The target is the HTH-type transcriptional activator RhaR from Hyphomicrobiales.

Target sequence: MLSQFAPAPSGVMMVSRHVEAGVHRLPRAPHHRIMVHASAATRSYCNQAGRYFVRRAGDIDLVPAGEEGGFEAETPFDTMEIVLPSALMERVAAELGGKARTSRFDTRHLLRDQRIEHLARALQSDLDAGASSGPLFAESIGAALAVRLLGLDGPDLVRANRLSDAQLKRVLEHVEAALHEPLSIDRLSRVAGASSSHLRTWFKAAMGVTLHRYVLRRRVERARVLLRRGDLSTSEVAALTGFAHQSHLAHWMRRETGQTPRDLRRARPPKARRAEPDSGDAL

Starting minibinder: MNFAEVFVVDIPFDPNQRVPEIAHYRDYKFVFSARGRNLYAEVYRNDGEFVLSAEARSKDELRRKLS

Co-folded model of the target and the binder:
């Protein structure tokens, strides 16, 4: 019967993983996953978030049931994965009553949380010692983890150690949509649902660059695409990509890419082969 | 226990990976590896006592042998 269902686990599981460098998928699952980085720092590109992360020992990723991901790791790394059944989360949410409004939590990257780290280490220690109390300790740790996960956005927390994946996604999408406009920190803070101070700090932590530098990079890249098409003047491209004037665009393009707008207008684009109609377009 | 229940978690069995993946579930520890075209599972109690092992050419065959 197992092959005809996507069965949910009935209990807490801990999985120790060694992940090689390269492309990996994290398939959708009916259970929640807590992943604790357990080795030297590694840099990876996260397909779900559309950006790079640098994970260090003790950094936590949260992947709710039904979510998927994919990433490309630059170096091998180790993780400790704790599997929480959805039924456990539902039972804990019910026990919390009106204090928990849902049995779900948000996807998170690079979370630093002492309670989750301490609980994960306690579970590992019990398993390393042979789990003499049977599965009861693991189930008890799982319940405590569930309580913590449901409380991450509570009023007693230090306001989010990091931007949630949803908050960051909203900021990135808004930046992309509004590159041609002035992008104020006040507007982006409203989009993120965070204070301006929090946004600046945790954007840099999440993305590895300041918000300002990120916006410049996106503006330069869009300008590169428009200049290579060759049907717009440099002045028109500057206006369409949010630069004050063409010399402003030229300055930043040279700094970011080593090329000038004149270089790109004179260059003939290579013939594109990615548009092969057979298999590459069926993503 | 039906040991195949552990496969609710995806185990990739990457033949290039030399470090086994280890799962703890209920009273058991599972050690998964791949060598050549074969997939391996070893099952221990959490205290280290060997229970069984299985070898297969596919995940489905391995799952059946662990059932």
């Amino acid at each position: 019967m197992l092959s005809q269902f996507a069965p949910a686990p009935s209990g807490v599981m801990m999985v120790s993983r060694h992940v090689e460098a390269g492309v990996h998928r994290l398939p959708r699952a009916p259970h929640h996953r807590i992943m604790v980085h357990a080795s030297a720092a590694t840099r990876s590109y996260c397909n779900q978030a559309g950006r790079y992360f640098v994970r260090r020992a003790g950094d936590i990723d949260l992947v709710p049931a039904g979510e998927e991901g994919g990433f490309e790791a630059e170096t091998p790394f180790d993780t400790m994965e704790i599997v929480l059944p959805s039924a456990l989360m539902e039972r804990v949410a019910a026990e919390l009553g009106g204090k928990a409004r849902t049995s779900r939590f948000d996807t998170r990257h690079l979370l630093r949380d002492q309670r989750i780290e301490h609980l994960a280490r306690a579970l590992q220690s019990d398993l390393d010692a042979g789990a003499s109390s049977g599965p009861l300790f693991a189930e008890s740790i799982g319940a405590a983890l569930a309580v913590r996960l449901l409380g991450l956005d509570g009023p007693d927390l230090v306001r989010a150690n990091r931007l949630s994946d949803a908050q960051l996604k909203r900021v990135l999408e808004h930046v992309e949509a509004a590159l041609h406009e002035p992008l104020s920190i006040d507007r982006l803070s409203r989009v993120a649902g965070a204070s301006s101070s929090h946004l600046r700090t945790w954007f840099k932590a999440a993305m590895g660059v300041t918000l300002h530098r990120y916006v410049l990079r996106r503006r330069v890249e869009r300008a590169r695409v428009l200049l290579r098409r060759g049907d717009l003047s440099t002045s028109e491209v500057a206006a369409l990509t949010g630069f004050a004037h063409q010399s402003h665009l030229a300055h930043w393009m040279r700094r970011e890419t080593g090329q000038t707008p004149r270089d790109l207008r004179r260059a003939r684009p290579p013939k594109a082969r990615r548009a092969e109609p057979d298999s590459g377009d069926a993503l | 226990m039906n040991f195949a229940e552990v496969f609710v978690v995806d185990i990739p069995f990457d033949p290039n990976q030399r470090v086994p993946e280890i799962a703890h579930y209920r009273d058991y520890k599972f050690v998964f590896s791949a060598r050549g075209r074969n997939l391996y599972a070893e099952v221990y109690r959490n205290d280290g006592e060997f229970v069984l092992s299985a070898e297969a050419r596919s995940k489905d065959e391995l799952r059946r042998k662990l059932s």

Every structure described here, and every gain, loss or tie in binding, is a computational estimate rather than a measurement.

The first variant carries E21A, in the binder's first strand, where the glutamate lies against target R17 and forms a salt bridge with it. The predicted grip on the target neither tightens nor loosens, so the starting design remains the reference, the best so far. The alanine only grazes target S16 and R17. Binder P12 now rests on R17, binder V19 leaves target H18, and binder D14 comes near the like-charged target E20. The salt bridge seems dispensable, perhaps because exposed charge pairs gain little over being solvated.

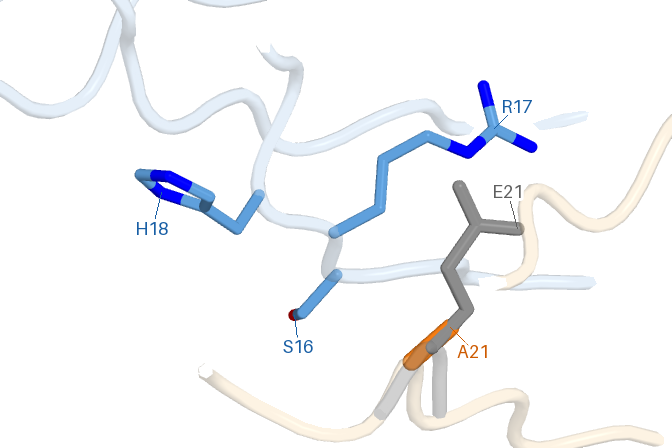
E21A beside target S16, R17 and H18, with the old side chain in gray, the new one in orange and target residues in blue. Only one of the repeated predictions is pictured each time, with dashes for its possible hydrogen bonds; only those that persist from model to model count as bonds in the text.

Next come D10E, V19T and Y25V together. Binder D10, in a loop, makes a backbone hydrogen bond to target R17 and touches P27, while loop residue V19 leans on target H18. Y25, on the first strand, hydrogen-bonds to target S10 and covers G11 and M13. The bottom line is much poorer predicted binding, and the reference stays. The model cannot settle on how this variant sits. Y25V is a plausible culprit, since valine has neither the ring nor the hydroxyl, but the three mutations cannot be separated.

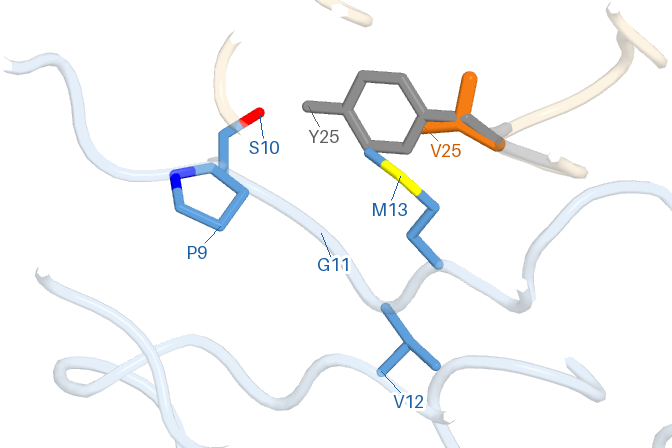
Y25V, with the variant overlaid on the earlier design's pose, near target P9, S10, G11, V12 and M13.

I22V trims a first-strand residue whose backbone hydrogen-bonds to that of target S16. This change leaves the binder's computed affinity about where it was, and is not kept. Valine makes the same bond, as one would expect of a main-chain contact and a replacement that is equally at home in a strand.

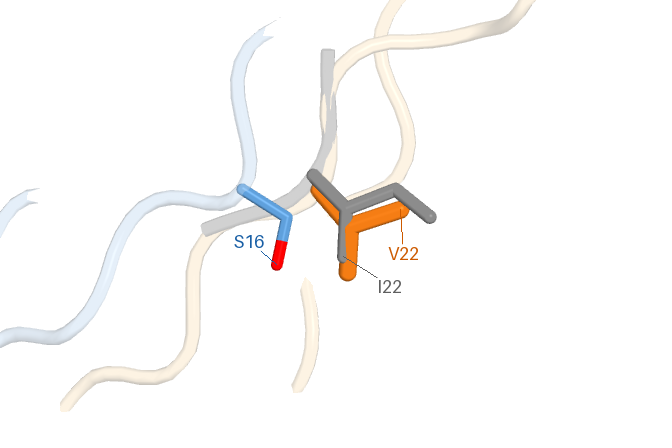
I22V alongside target S16.

Another variant combines P12V, V19N and I22L. In the binder's loop, P12 brushes target R17 and V19 rests on H18, while I22 pairs with target S16. In the prediction, the combination appears to impair binding severely, and it is dropped. V12 still brushes R17 and L22 keeps the pairing, but N19 finds no stable partner. Binder N46 also loses target A131, binder V8 picks up target H31, and binder D14 approaches the like charge of target E20. Removing a proline while making position 19 polar may unsettle the loop, though no one mutation can be blamed.

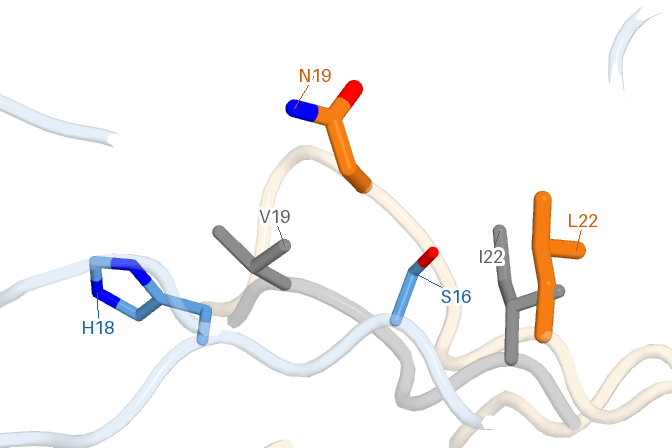
I22L and V19N with target S16 and H18.

V19I adds a carbon to the binder valine that sits on target H18. We'd expect binding on par with that of the reference, which stays as it is. Isoleucine lies on H18 just as valine does, so either branched hydrophobic residue seems to serve, with no reward for extra bulk.

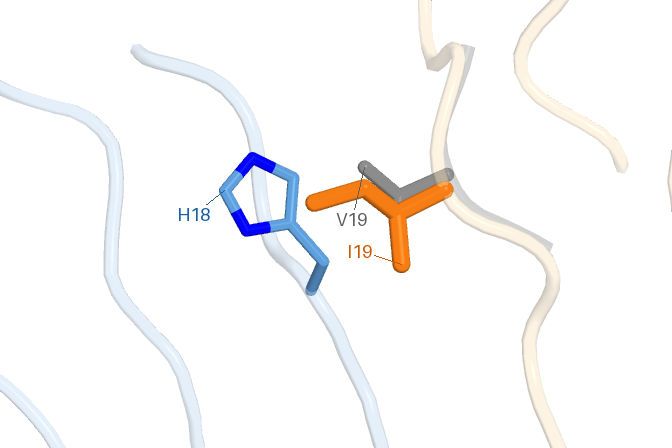
V19I next to target H18.

V8A falls in the binder's first helix, where the valine presses against target P7 and P9. Against the target, it makes for a better binder in the model, and this variant becomes the reference. The alanine keeps P9 and gives up P7, and binder Y25 now reaches P9 too. A smaller side chain may let the helix settle more comfortably against this proline-rich loop, and alanine also favors a helix more than valine does.

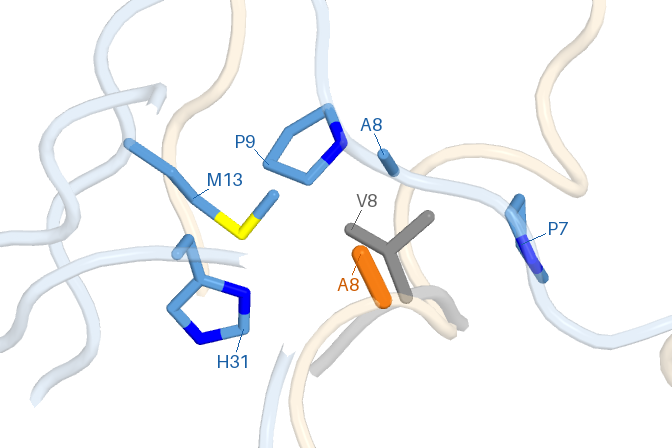
V8A among target P7, A8, P9, M13 and H31.

On that background, H24K replaces a first-strand histidine that pairs backbone to backbone with target M14 and nestles against L127. The predicted grip loosens sharply, and the mutation is discarded. No reliable bound arrangement emerges, so there are no new contacts to read. A reasonable inference is that a long, charged lysine is poorly suited to the spot beside a leucine, and that the neighboring strand pairing suffers with it.

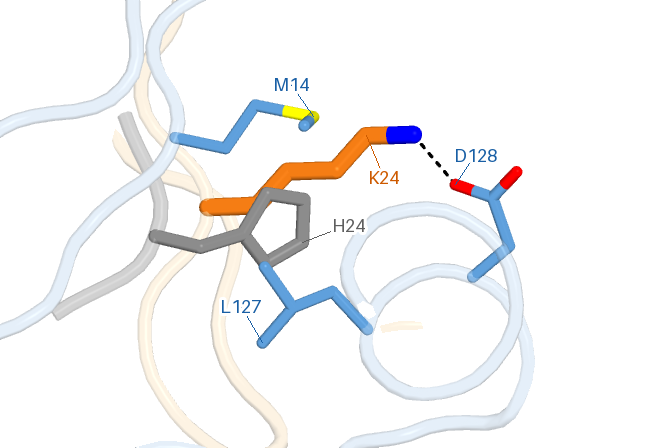
H24K near target M14, L127 and D128.

E21D shortens the binder glutamate that contacts target R17 and forms the salt bridge. Here the bottom line is improved predicted binding, and E21D joins V8A in the reference. The aspartate gives up R17 and instead hydrogen-bonds to the backbone of target H18, while binder Y25 slips off P9 again. Since alanine at this position was neutral, simply shedding the glutamate is unlikely to explain the gain. More probably, a short polar side chain fits well beside the target's main chain.

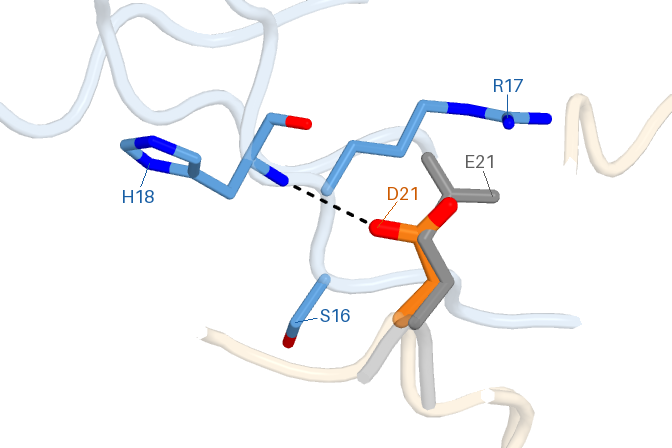
E21D beside target S16, R17 and H18.

R18L, A23S and R26E arrive as a set. Binder R18, in a loop, hardly reaches target E20. A23, on the first strand, sits against target V15, and R26, just past that strand, hydrogen-bonds to target S10. Together the changes greatly decrease the computed affinity, and none is retained. The variant has no dependable placement on the target. Reversing the charge at 26 could cost the bond to S10, and serine puts a hydroxyl against a hydrophobic valine, but the share of each mutation is unknown.

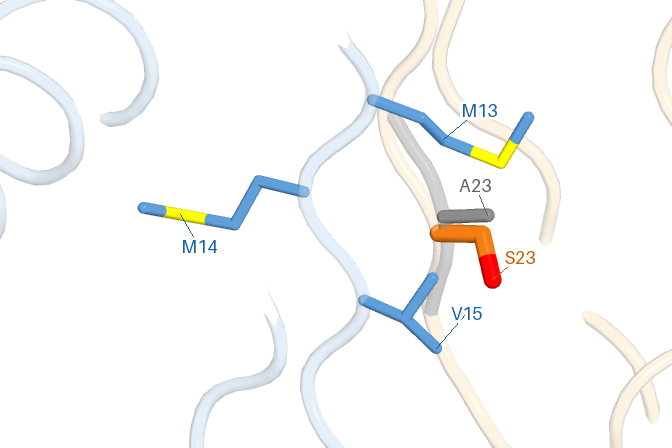
A23S, with the variant superimposed on the earlier design's pose, near target M13, M14 and V15.

The next combination is Q17R, H24V and Y25H. Binder loop residue Q17 lies on target H18 and hydrogen-bonds to its backbone. H24 engages target M14 and L127, and Y25 engages S10, G11 and M13. The set appears, computationally, to impair binding heavily, so the reference holds. V24 preserves the histidine's contacts, but binder R17 touches H18 without the hydrogen bond, and H25 covers G11 and M13 without bonding to S10.

Binder E5 takes over at S10 and binder V9 meets target E81, while binder D10, V19 and N46 lose their packing on target P27, H18 and A131, respectively. This looks like a shift across the whole interface, possibly set off by the lost hydrogen bonds, although the mutations are again confounded.

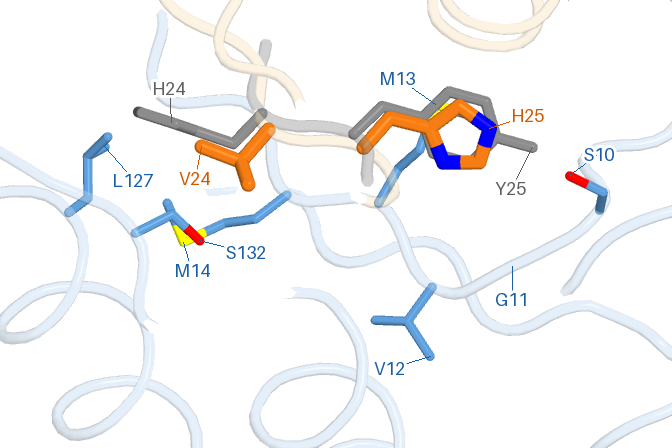
Y25H and H24V with target S10, G11, V12, M13, M14, L127 and S132.

V9I, D21T and D47S are then made together. Binder V9, just after the first helix, rests on target M13 and V15. D21 bonds to the backbone of target H18, and loop residue D47 only skims target G130. We'd expect this variant to bind more strongly than the reference, and all three mutations are carried forward. I9 keeps M13 and V15, T21 lightly touches target V15, S16 and R17, and S47 still skims G130. Binder A23 eases away from V15.

The contacts do not explain the gain. Isoleucine may fill the hydrophobic patch better, threonine is a good strand former, and two negative charges are gone, but none of these is tested alone. The bond from position 21 to H18 is evidently not required.

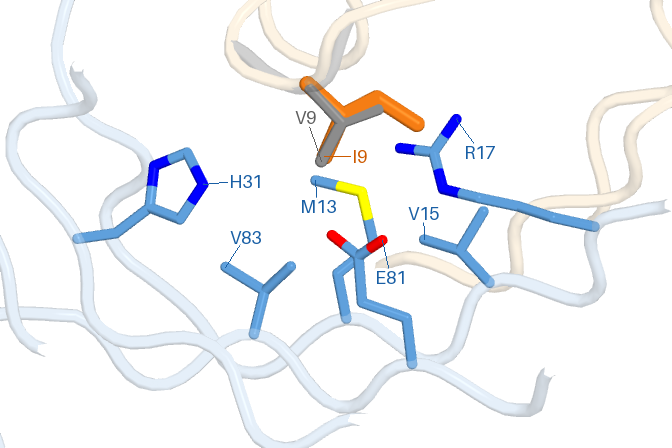
V9I among target M13, V15, R17, H31, E81 and V83.

I22M puts a flexible side chain on the binder residue that pairs with target S16. Against the target, it makes for an essentially unchanged binder in the model, and isoleucine stays. Methionine keeps the backbone bond and adds some packing on S16, while binder Q17 loses its hydrogen bond to target H18. These may offset each other, but as with valine, the side chain at 22 seems to matter little.

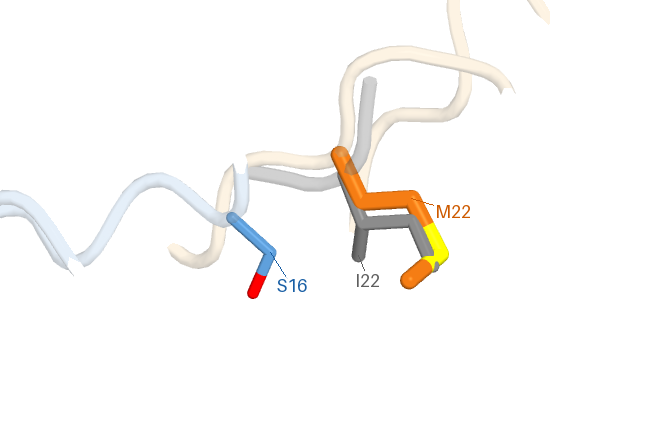
I22M alongside target S16.

A23L enlarges a binder strand residue that now makes only glancing contact with target M13, M14 and V15. The modelled grip loosens, so alanine is retained. Leucine does pack against M13 and V15, but binder I9 loses M13 and picks up target H31. Binder V6 also meets M13, and binder A8 meets the target's own A8. The leucine probably competes for space that I9 already fills, rearranging the interface more than adding to it.

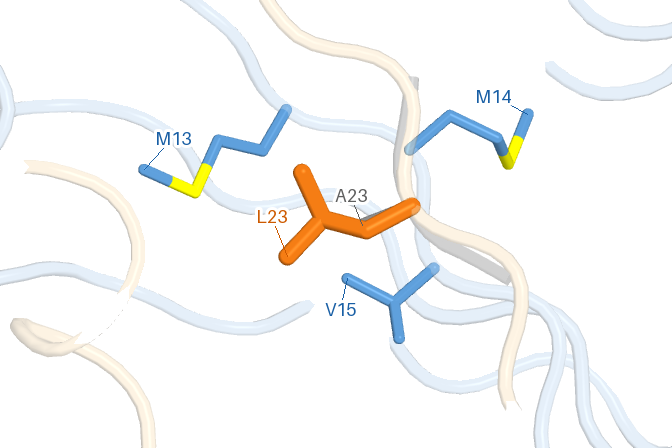
A23L facing target M13, M14 and V15.

Q17M swaps out the binder glutamine that lies on target H18 and hydrogen-bonds to its backbone. The bottom line is poorer predicted binding, and the reference is unchanged. Methionine has no amide to make that bond and holds no lasting contact with the target. Because the I22M variant lost the same bond without an evident penalty, the cost here may come from losing the packing as well.

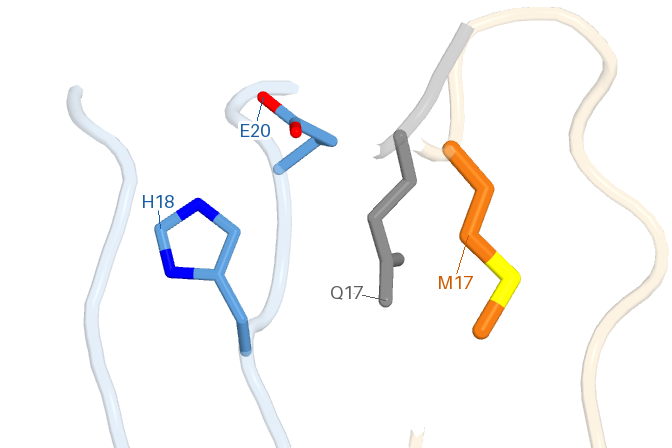
Q17M near target H18 and E20.

The best design overall is therefore the reference carrying V8A, V9I, E21T (by way of aspartate) and D47S. It is predicted to bind far better than the starting design, with a confidently modelled interface.

Final minibinder: MNFAEVFAIDIPFDPNQRVPTIAHYRDYKFVFSARGRNLYAEVYRNSGEFVLSAEARSKDELRRKLS

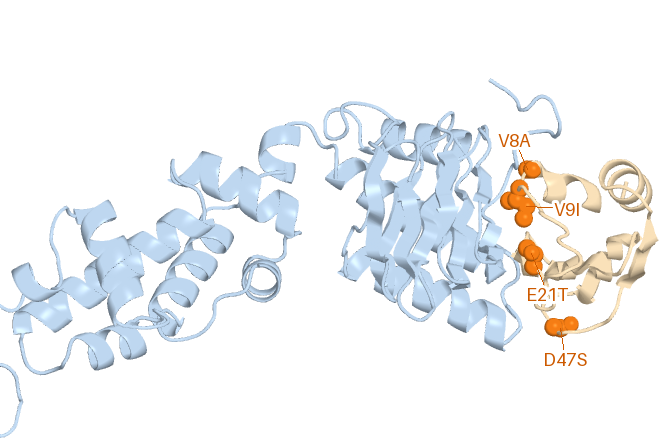
The final complex, with the target in pale blue, the binder in pale orange and side chains that differ from the start as orange spheres.

For this target, the predictions favor a binder strand that pairs with target M14 and S16 through the backbones of positions 24 and 22. Position 22 accepts isoleucine, valine or methionine. Position 24 does well with histidine against target L127, and lysine is to be avoided. Small residues are preferred at 8, against target P9, and at 23, where leucine seems to crowd the branched hydrophobic residue at 9 that covers target M13 and V15. Position 21 suits a short polar residue and needs no salt bridge.

Around that core, the predictions favor glutamine at 17 and valine or isoleucine at 19, both against target H18. They also support keeping binder Y25 and R26 for target S10, and binder D10 for target R17 and P27, though these three were only changed alongside other mutations. Binder N46, on target A131, was never varied. Above all, avoid adding bulk just to gain contacts, or giving up the polar side chains that hold the two ends of the paired strand.